Reading a minibinder interface through side-chain replacements

The target is a GFA family protein from Novosphingobium sp.

Target sequence: MIAGREGGCDCGKVRYRFKAEPIVVKCCHCHACQRQAGSAFILNVLIEPDNLELLGEEPEAWILETASGKGQQNMRCPHCKVSVWSVYNMAGDGVYFVRGGTFDDTSKVEPNLHIFTESKLPWVEIPEGVEQFPQFYSGKDIKRAFGEEGAARFRVALGG

Starting binder sequence: MSLKDRLFEIAADGQDNFTEPTQETMEILFFIEWLLEEKPDDLSDEEKEKLEKLRRKLKKLIKR

Co-folded model of the target and the binder:
Amino acid sequence: MIAGREGGCDCGKVRYRFKAEPIVVKCCHCHACQRQAGSAFILNVLIEPDNLELLGEEPEAWILETASGKGQQNMRCPHCKVSVWSVYNMAGDGVYFVRGGTFDDTSKVEPNLHIFTESKLPWVEIPEGVEQFPQFYSGKDIKRAFGEEGAARFRVALGG
Amino acid sequence: MSLKDRLFEIAADGQDNFTEPTQETMEILFFIEWLLEEKPDDLSDEEKEKLEKLRRKLKKLIKR
């Protein structure tokens, strides 16, 4: 249960609180995520901005280029530079991709699904029964993988 | 700017930058399919054709 939980950067200046359950928690194993995080994957906790309360300083945007040209706003603490969330401009500003590793209690952040598992590092194990996609999910998968509420919220967040 | 508007900016640009199945590329494909399947009445016949063309190009990047 994520609602009511807090997180933030390393130095404590950027802080947030979730006001609701996430839309979905997804783990991406693609090589770009491995490089961007310097790790095996990026764990993204998707939430609407209206459900993410900022308790401290605002993070600053670090713009990363994307294939569409729309870009990614990688939001970082201005002081310690820890990335706290991203806005993927193609998806729009109605959904934030919060880095699951920035929660105060990371043990409560569990993926609903894994994407790009075709490039998953071989020593990473995914529990049985958790949704996996070699590359990505389709529309037919979203209600099952996000749950009905998460899927409905995601559609609204996209500006649809 | 709506999701539709963002997609048509990409469709107008000719899609030359899409050479690999990245997270963004796959999200774009998902968004196209969402509009075509869930909100077809929001699209003109011309808009549907443009999205289908982009969809077909993006699908060539994936094996599933």

All structures and binding outcomes here are computed predictions, not measurements.

Q: In the binder's second helix, Glu24 hydrogen-bonds to target Thr66 and Ser68 and to the backbone of Ala67 and Ser68. Is Glu24→Gln favourable or unfavourable for binding?

A: Unfavourable, the prediction says, so the starting design remains the parent sequence. Gln24 rests against Thr66 but loses the hydrogen bonds. This target loop probably prefers a charged carboxylate, a stronger acceptor than an amide.

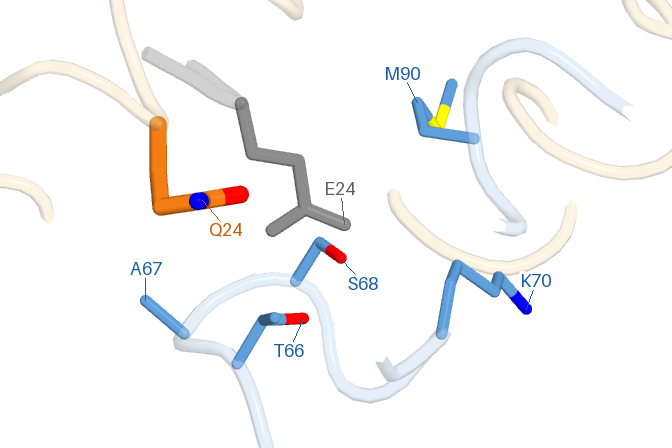
Glu24→Gln beside target Thr66, Ala67 and Ser68, with the old side chain gray, the new one orange and target residues blue. The close-ups each come from a single predicted structure, whose polar contacts are dashed; the text follows the consensus of the predictions, so the two can differ.

Q: Binder Asn17, in the loop after the first helix, lies against target Ala67. Is Asn17→Lys bad news for binding?

A: No, predicted binding rises, and this mutant becomes the parent sequence. Lys17 meets target Ser68 and hydrogen-bonds to its backbone, while binder Glu24 gains contact with target Met90. Lysine's longer reach may explain the gain.

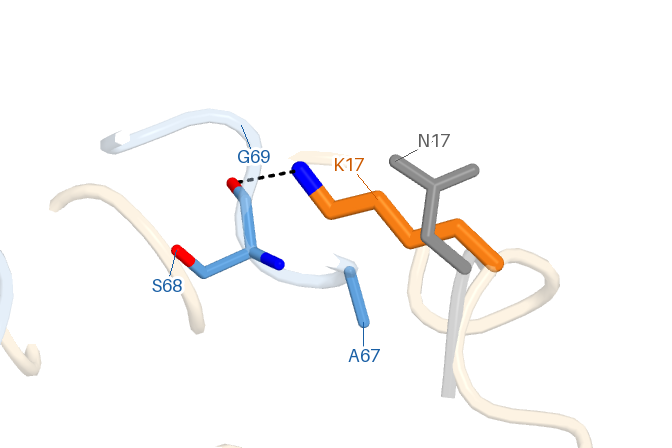
Asn17→Lys near target Ala67, Ser68 and Gly69.

Q: Binder Glu24 now touches target Met90 as well as bonding to the Thr66–Ser68 loop. If the Glu24→Ser mutant were built, would it beat the parent sequence?

A: Probably not; it is predicted to fall short and is set aside. Ser24 only grazes the loop, apparently too short to sustain the hydrogen bonds.

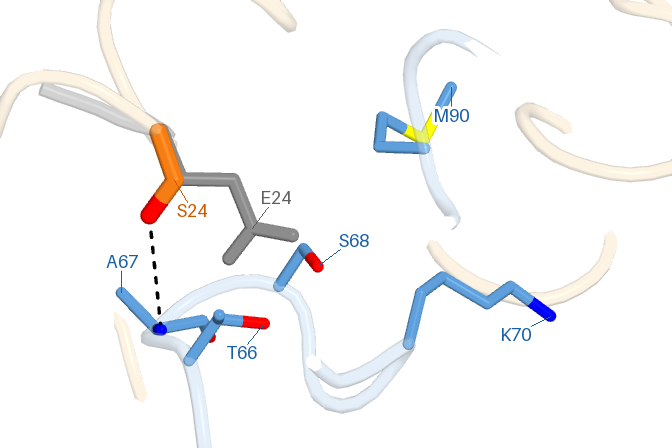
Glu24→Ser with target Thr66, Ala67, Ser68 and Met90.

Q: Glu24→Asp shortens the same loop-binding residue while keeping its charge. Does this mutant bind the target more tightly than the parent sequence?

A: No, modelled binding is weaker, so Glu24 stays. Asp24 preserves the hydrogen bonds but no longer nestles against target Ser68 and Met90. Taken together, the replacements suggest that this position needs both glutamate's charge and its length.

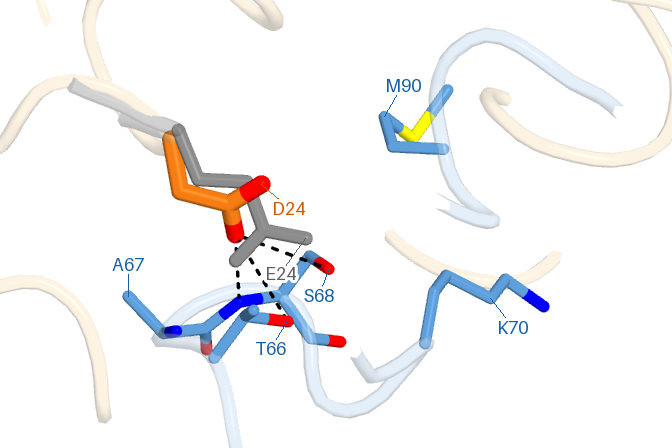
Glu24→Asp with target Thr66, Ala67, Ser68 and Met90.

Q: In the second helix, binder Glu27 touches target Phe136, and binder Phe31 sits against target Met90, Ala91 and Leu158. Is Glu27→Asp together with Phe31→Leu favourable or unfavourable?

A: Strongly unfavourable in the prediction, and the pair is dropped. The binder cannot be placed reliably, so there are no new contacts to read. Shrinking both side chains may leave the interface underfilled, but neither replacement can be blamed individually.

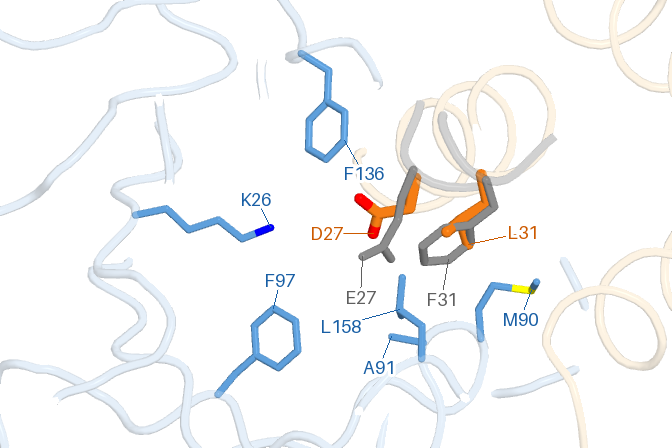
Glu27→Asp and Phe31→Leu with target Met90, Ala91, Phe136 and Leu158.

Q: Binder Glu27 lies against target Phe136, while Glu38, farther along the helix, forms a salt bridge with target Arg155. Is Glu27→Arg with Glu38→Ser bad news?

A: Yes, predicted binding suffers, and the parent sequence stands. Arg27 reaches target Tyr88 but brings positive charge close to target Lys26, and Ser38 has no lasting contact. Repulsion, the missing salt bridge or both could be responsible.

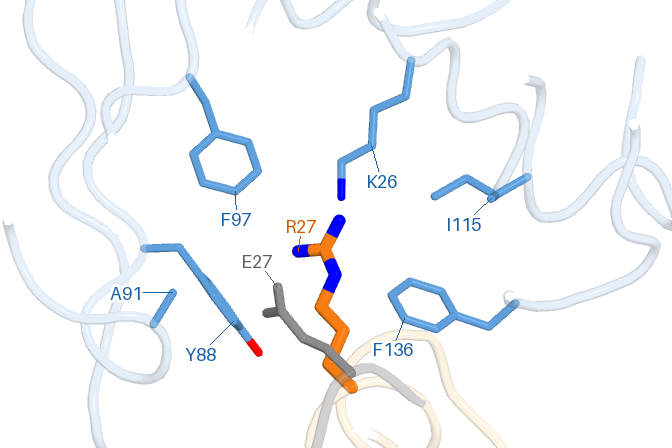
Glu27→Arg near target Lys26, Tyr88 and Phe136.

Q: At the binder's N-terminus, Ser2 brushes target Gly159, and Leu3 lightly touches target Met90 and Leu158. Would a mutant with Ser2→Pro and Leu3→Arg beat the parent sequence?

A: Probably not; it is computed to bind less well and is discarded. Pro2 makes no consistent contact. Arg3 lies along target Met90, Ala91, Gly92 and Leu158 and bonds to the Leu158 backbone, but binder Arg6 loses its backbone hydrogen bonds there. The arginines may compete, though proline's part cannot be separated.

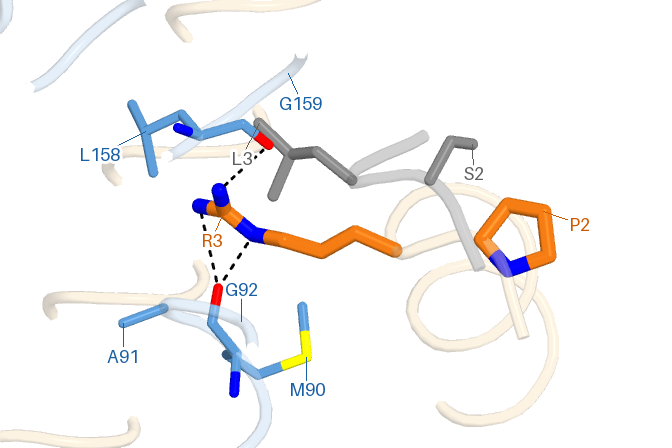
Ser2→Pro and Leu3→Arg near target Met90, Ala91, Leu158 and Gly159.

Q: Binder Glu27 contacts target Phe136, and Lys39, just past the second helix, sits near the like-charged target Arg155. Does combining Glu27→Trp with Lys39→Leu tighten binding?

A: No, binding is predicted to weaken, and neither replacement is kept. Trp27 fits against target Phe97, Phe136 and Phe154, while Leu39 finds no steady partner. Binder Lys17 loses its hold on target Ser68, so the bulky ring may shift the binder, although the two effects are entangled.

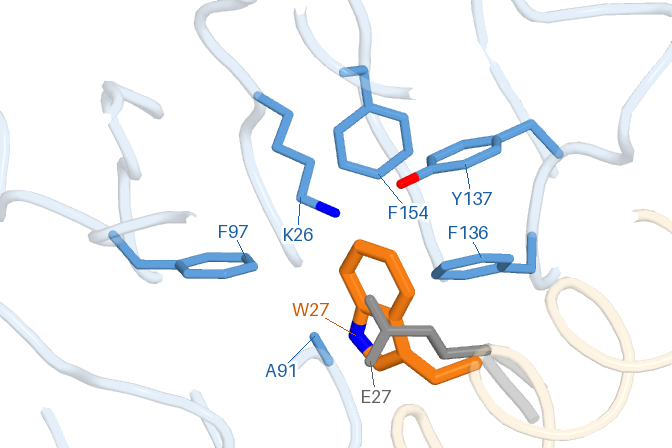
Glu27→Trp among target Phe97, Phe136 and Phe154.

Q: Glu27→Tyr, on its own, puts a ring where the binder's glutamate meets target Phe136. Is it favourable or unfavourable?

A: The model finds it unfavourable, so Glu27 remains. Tyr27 hydrogen-bonds to target Lys26 and touches Phe97 and Phe136, but binder Arg6 and Lys17 lose backbone hydrogen bonds elsewhere. Every mutant altering position 27 has fared worse, perhaps because glutamate offers both a suitable size and an opposite charge to Lys26, with which it pairs in some models.

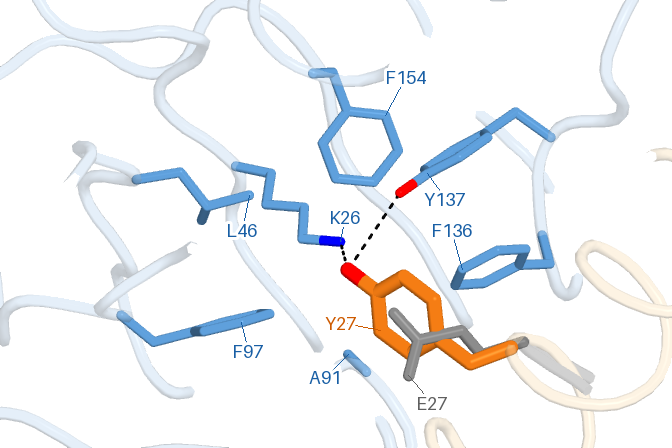
Glu27→Tyr with target Lys26, Phe97 and Phe136.

Q: Arg6, in the binder's first helix, leans on target Met90 and hydrogen-bonds to the backbone of Met90, Ala91 and Leu158. Is Arg6→Ile bad news?

A: Yes, expected binding falls, and Arg6 is retained. Ile6 touches target Lys70 and Met90, but its hydrocarbon side chain cannot donate hydrogen bonds. Arginine probably helps by tying together separate stretches of target backbone.

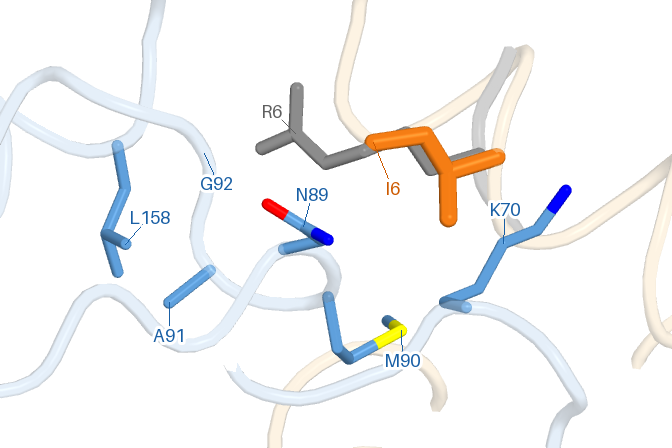
Arg6→Ile with target Lys70, Met90, Ala91 and Leu158.

Q: In the same helix, binder Leu3 skims target Met90 and Leu158, and binder Leu7 presses on Met90. Would Leu3→Glu with Leu7→Ile outdo the parent sequence?

A: Probably not; it is predicted to fall far short and is abandoned. No dependable bound arrangement emerges. A charge beside this nonpolar patch could be costly, as could a beta-branched residue in the helix, but the pair cannot tell us which.

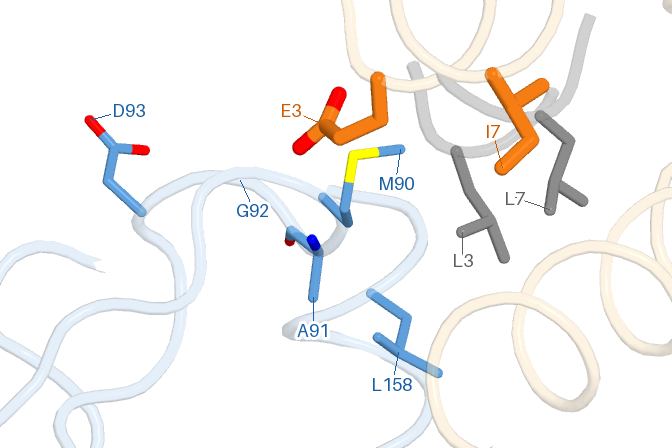
Leu3→Glu and Leu7→Ile near target Met90 and Leu158.

Q: Binder Lys39 still holds its positive charge near target Arg155. Does the Lys39→Met mutant bind more tightly than the parent sequence?

A: Yes, it is predicted to, and it becomes the new parent sequence. Met39 settles against Arg155, and binder Leu3, Phe31 and Trp34 gain contacts with target Leu158, Phe154 and Ile142, respectively. Methionine likely removes repulsion while retaining the reach to touch the arginine. Leucine, tried only alongside Trp27, made no such contact.

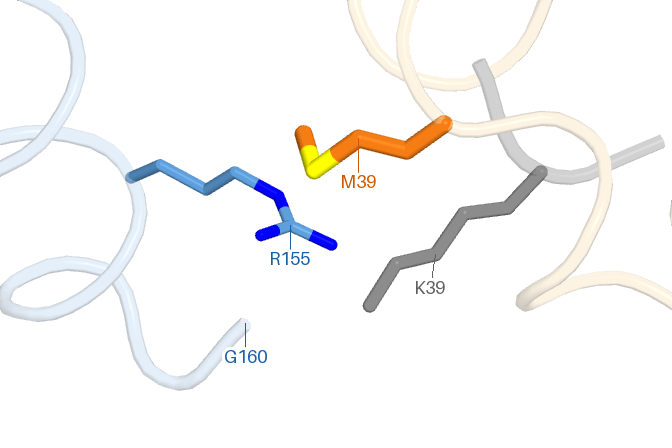
Lys39→Met near target Arg155 and Gly160.

Q: In the second helix, binder Gln23 touches target Cys28, Ile115 and Phe116, while binder Phe30 covers target Phe136 through Gly139 and Ile142. Is Gln23→His with Phe30→Met favourable or unfavourable?

A: Favourable, by prediction, and both replacements enter the parent sequence. His23 contacts target Phe136 instead, Met30 covers the same residues as phenylalanine, and binder Leu3 gains a backbone-to-backbone hydrogen bond with target Leu158. Flexible methionine may fit this surface more easily, or histidine may suit its aromatic neighbour; the credit cannot be divided.

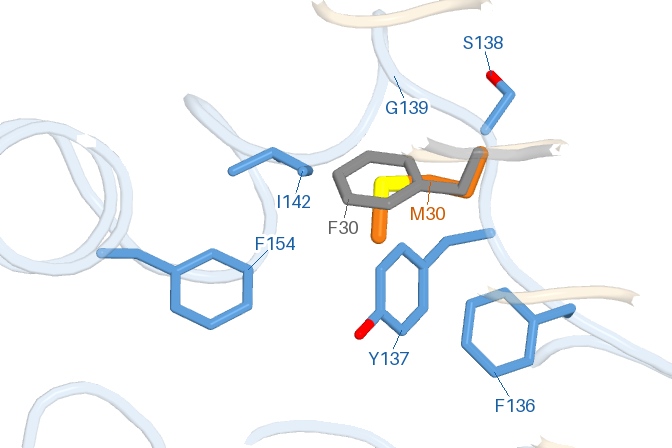
Phe30→Met against target Phe136, Tyr137, Ser138, Gly139 and Ile142.

Q: Along that helix, binder Met26 rests on target Phe116 and Phe136, and binder Ile28 on target Met90. Is Met26→Tyr with Ile28→Leu bad news?

A: Yes, predicted binding drops sharply, and the parent sequence is unchanged. Tyr26 keeps the aromatic contacts and adds a hydrogen bond to target Gln135, and Leu28 still touches Met90. However, binder Arg6 and Leu7 no longer pack against Met90, which may outweigh the added bond.

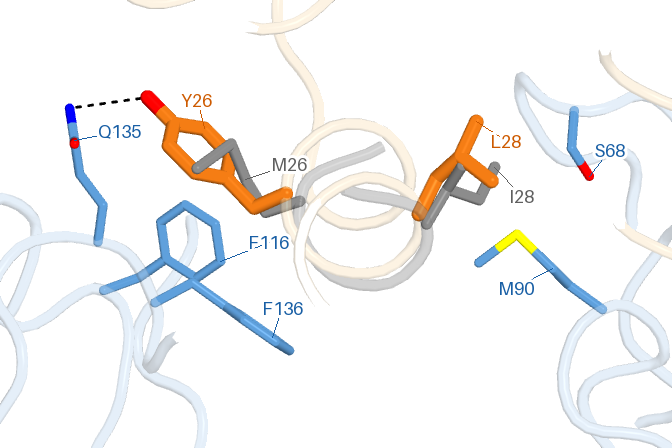
Met26→Tyr and Ile28→Leu with target Met90, Phe116, Gln135 and Phe136.

Q: Suppose only Ile28→Leu were made, at the binder position beside target Met90. Would that mutant beat the parent sequence?

A: Probably not; it is modelled as weaker, so Ile28 stays. Leu28 touches Met90, but binder Leu7 again loses contact with it, suggesting that the branching at position 28 shapes the fit around this methionine. The loss is milder than for the pair, so Tyr26 probably added harm in that combination.

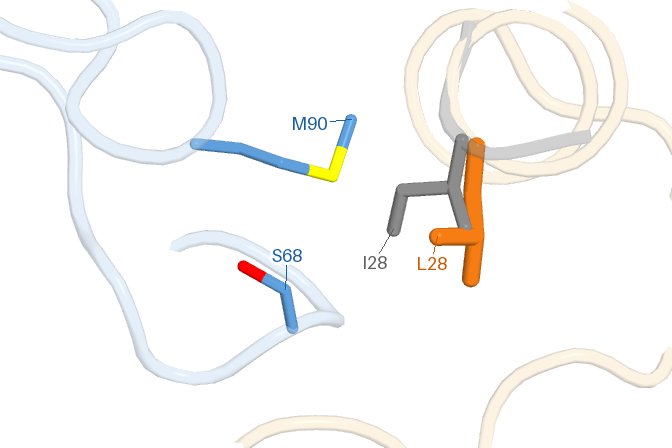
Ile28→Leu beside target Ser68 and Met90.

Q: Arg64, at the binder's C-terminus, hydrogen-bonds to target Gln135. Does Arg64→His make binding tighter?

A: No, predicted binding is essentially unchanged, and the parent sequence keeps Arg64. His64 has no persistent target contact. A hydrogen bond from a presumably mobile chain end may be worth little.

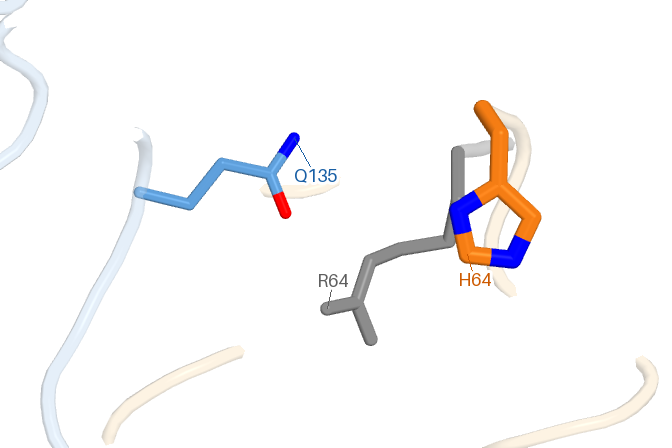
Arg64→His near target Gln135.

Q: In the current parent sequence, binder Glu38 only brushes target Gly139 and Lys140. Is Glu38→Ile favourable or unfavourable?

A: It is computed to be unfavourable and is not adopted. Ile38 just grazes Gly139, and the contacts do not explain the loss. The earlier Ser38 mutant also lacked this acid, so attraction to nearby target Lys140 or Arg155 may matter.

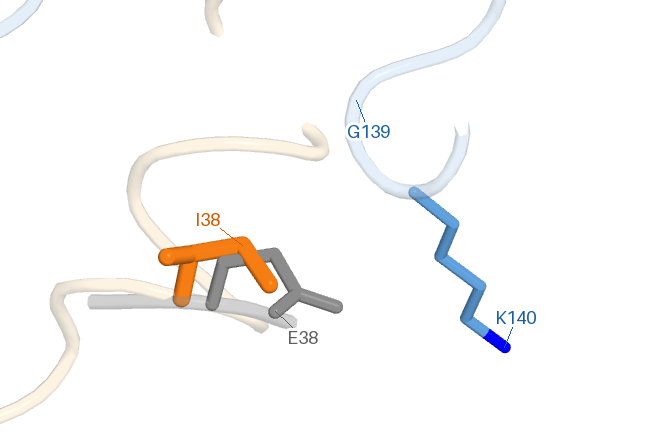
Glu38→Ile near target Gly139 and Lys140.

Q: Arg64→Ser puts a small polar residue in place of the binder arginine that bonds to target Gln135. Is that bad news?

A: No, the predicted news is neutral, and the parent sequence stays as it is. Ser64 makes only glancing contact with Gln135. As with histidine, the hydrogen bond appears dispensable.

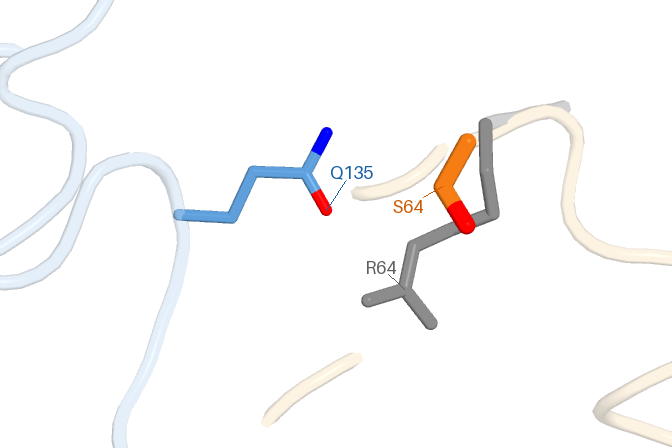
Arg64→Ser near target Gln135.

The best design overall carries Asn17→Lys, Gln23→His, Phe30→Met and Lys39→Met. Its interface is modelled with confidence, and it is predicted to bind far better than the starting design.

Final binder sequence: MSLKDRLFEIAADGQDKFTEPTHETMEILMFIEWLLEEMPDDLSDEEKEKLEKLRRKLKKLIKR

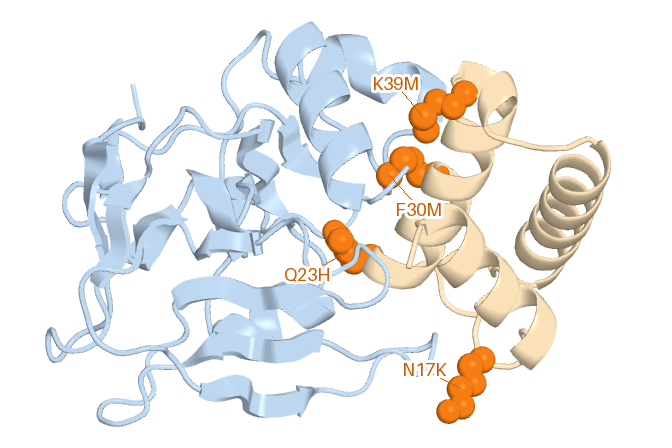
The whole final complex, with the target pale blue, the binder pale orange and side chains that differ from the start as orange spheres.

The predictions favor a binder that pairs precise polar anchors with well-fitted nonpolar side chains. Binder position 24 calls for glutamate to grip the target's Thr66–Ser68 loop, and position 6 for a long hydrogen-bond donor such as arginine to reach the backbone of target Met90, Ala91 and Leu158. Lysine is favored over asparagine at binder position 17, although its bond to target Ser68 does not persist in the final model.

Binder Leu7, Ile10 and Ile28 surround target Met90, where even exchanging Ile28 for leucine is predicted to cost binding. Binder His23, Met26, Glu27 and Met30 meet target Phe136, while binder Phe31 and Trp34 lie against target Phe154 and Leu158. Near target Arg155, the models favor uncharged methionine at binder position 39 and keeping the acid at 38. Position 64 tolerates both replacements tried.

The predictions argue against placing positive charge beside target Arg155 and probably Lys26, shortening or neutralizing binder Glu24, and putting large rings at binder position 27. Added contacts are no guarantee of better predicted binding when they come at the expense of existing anchors.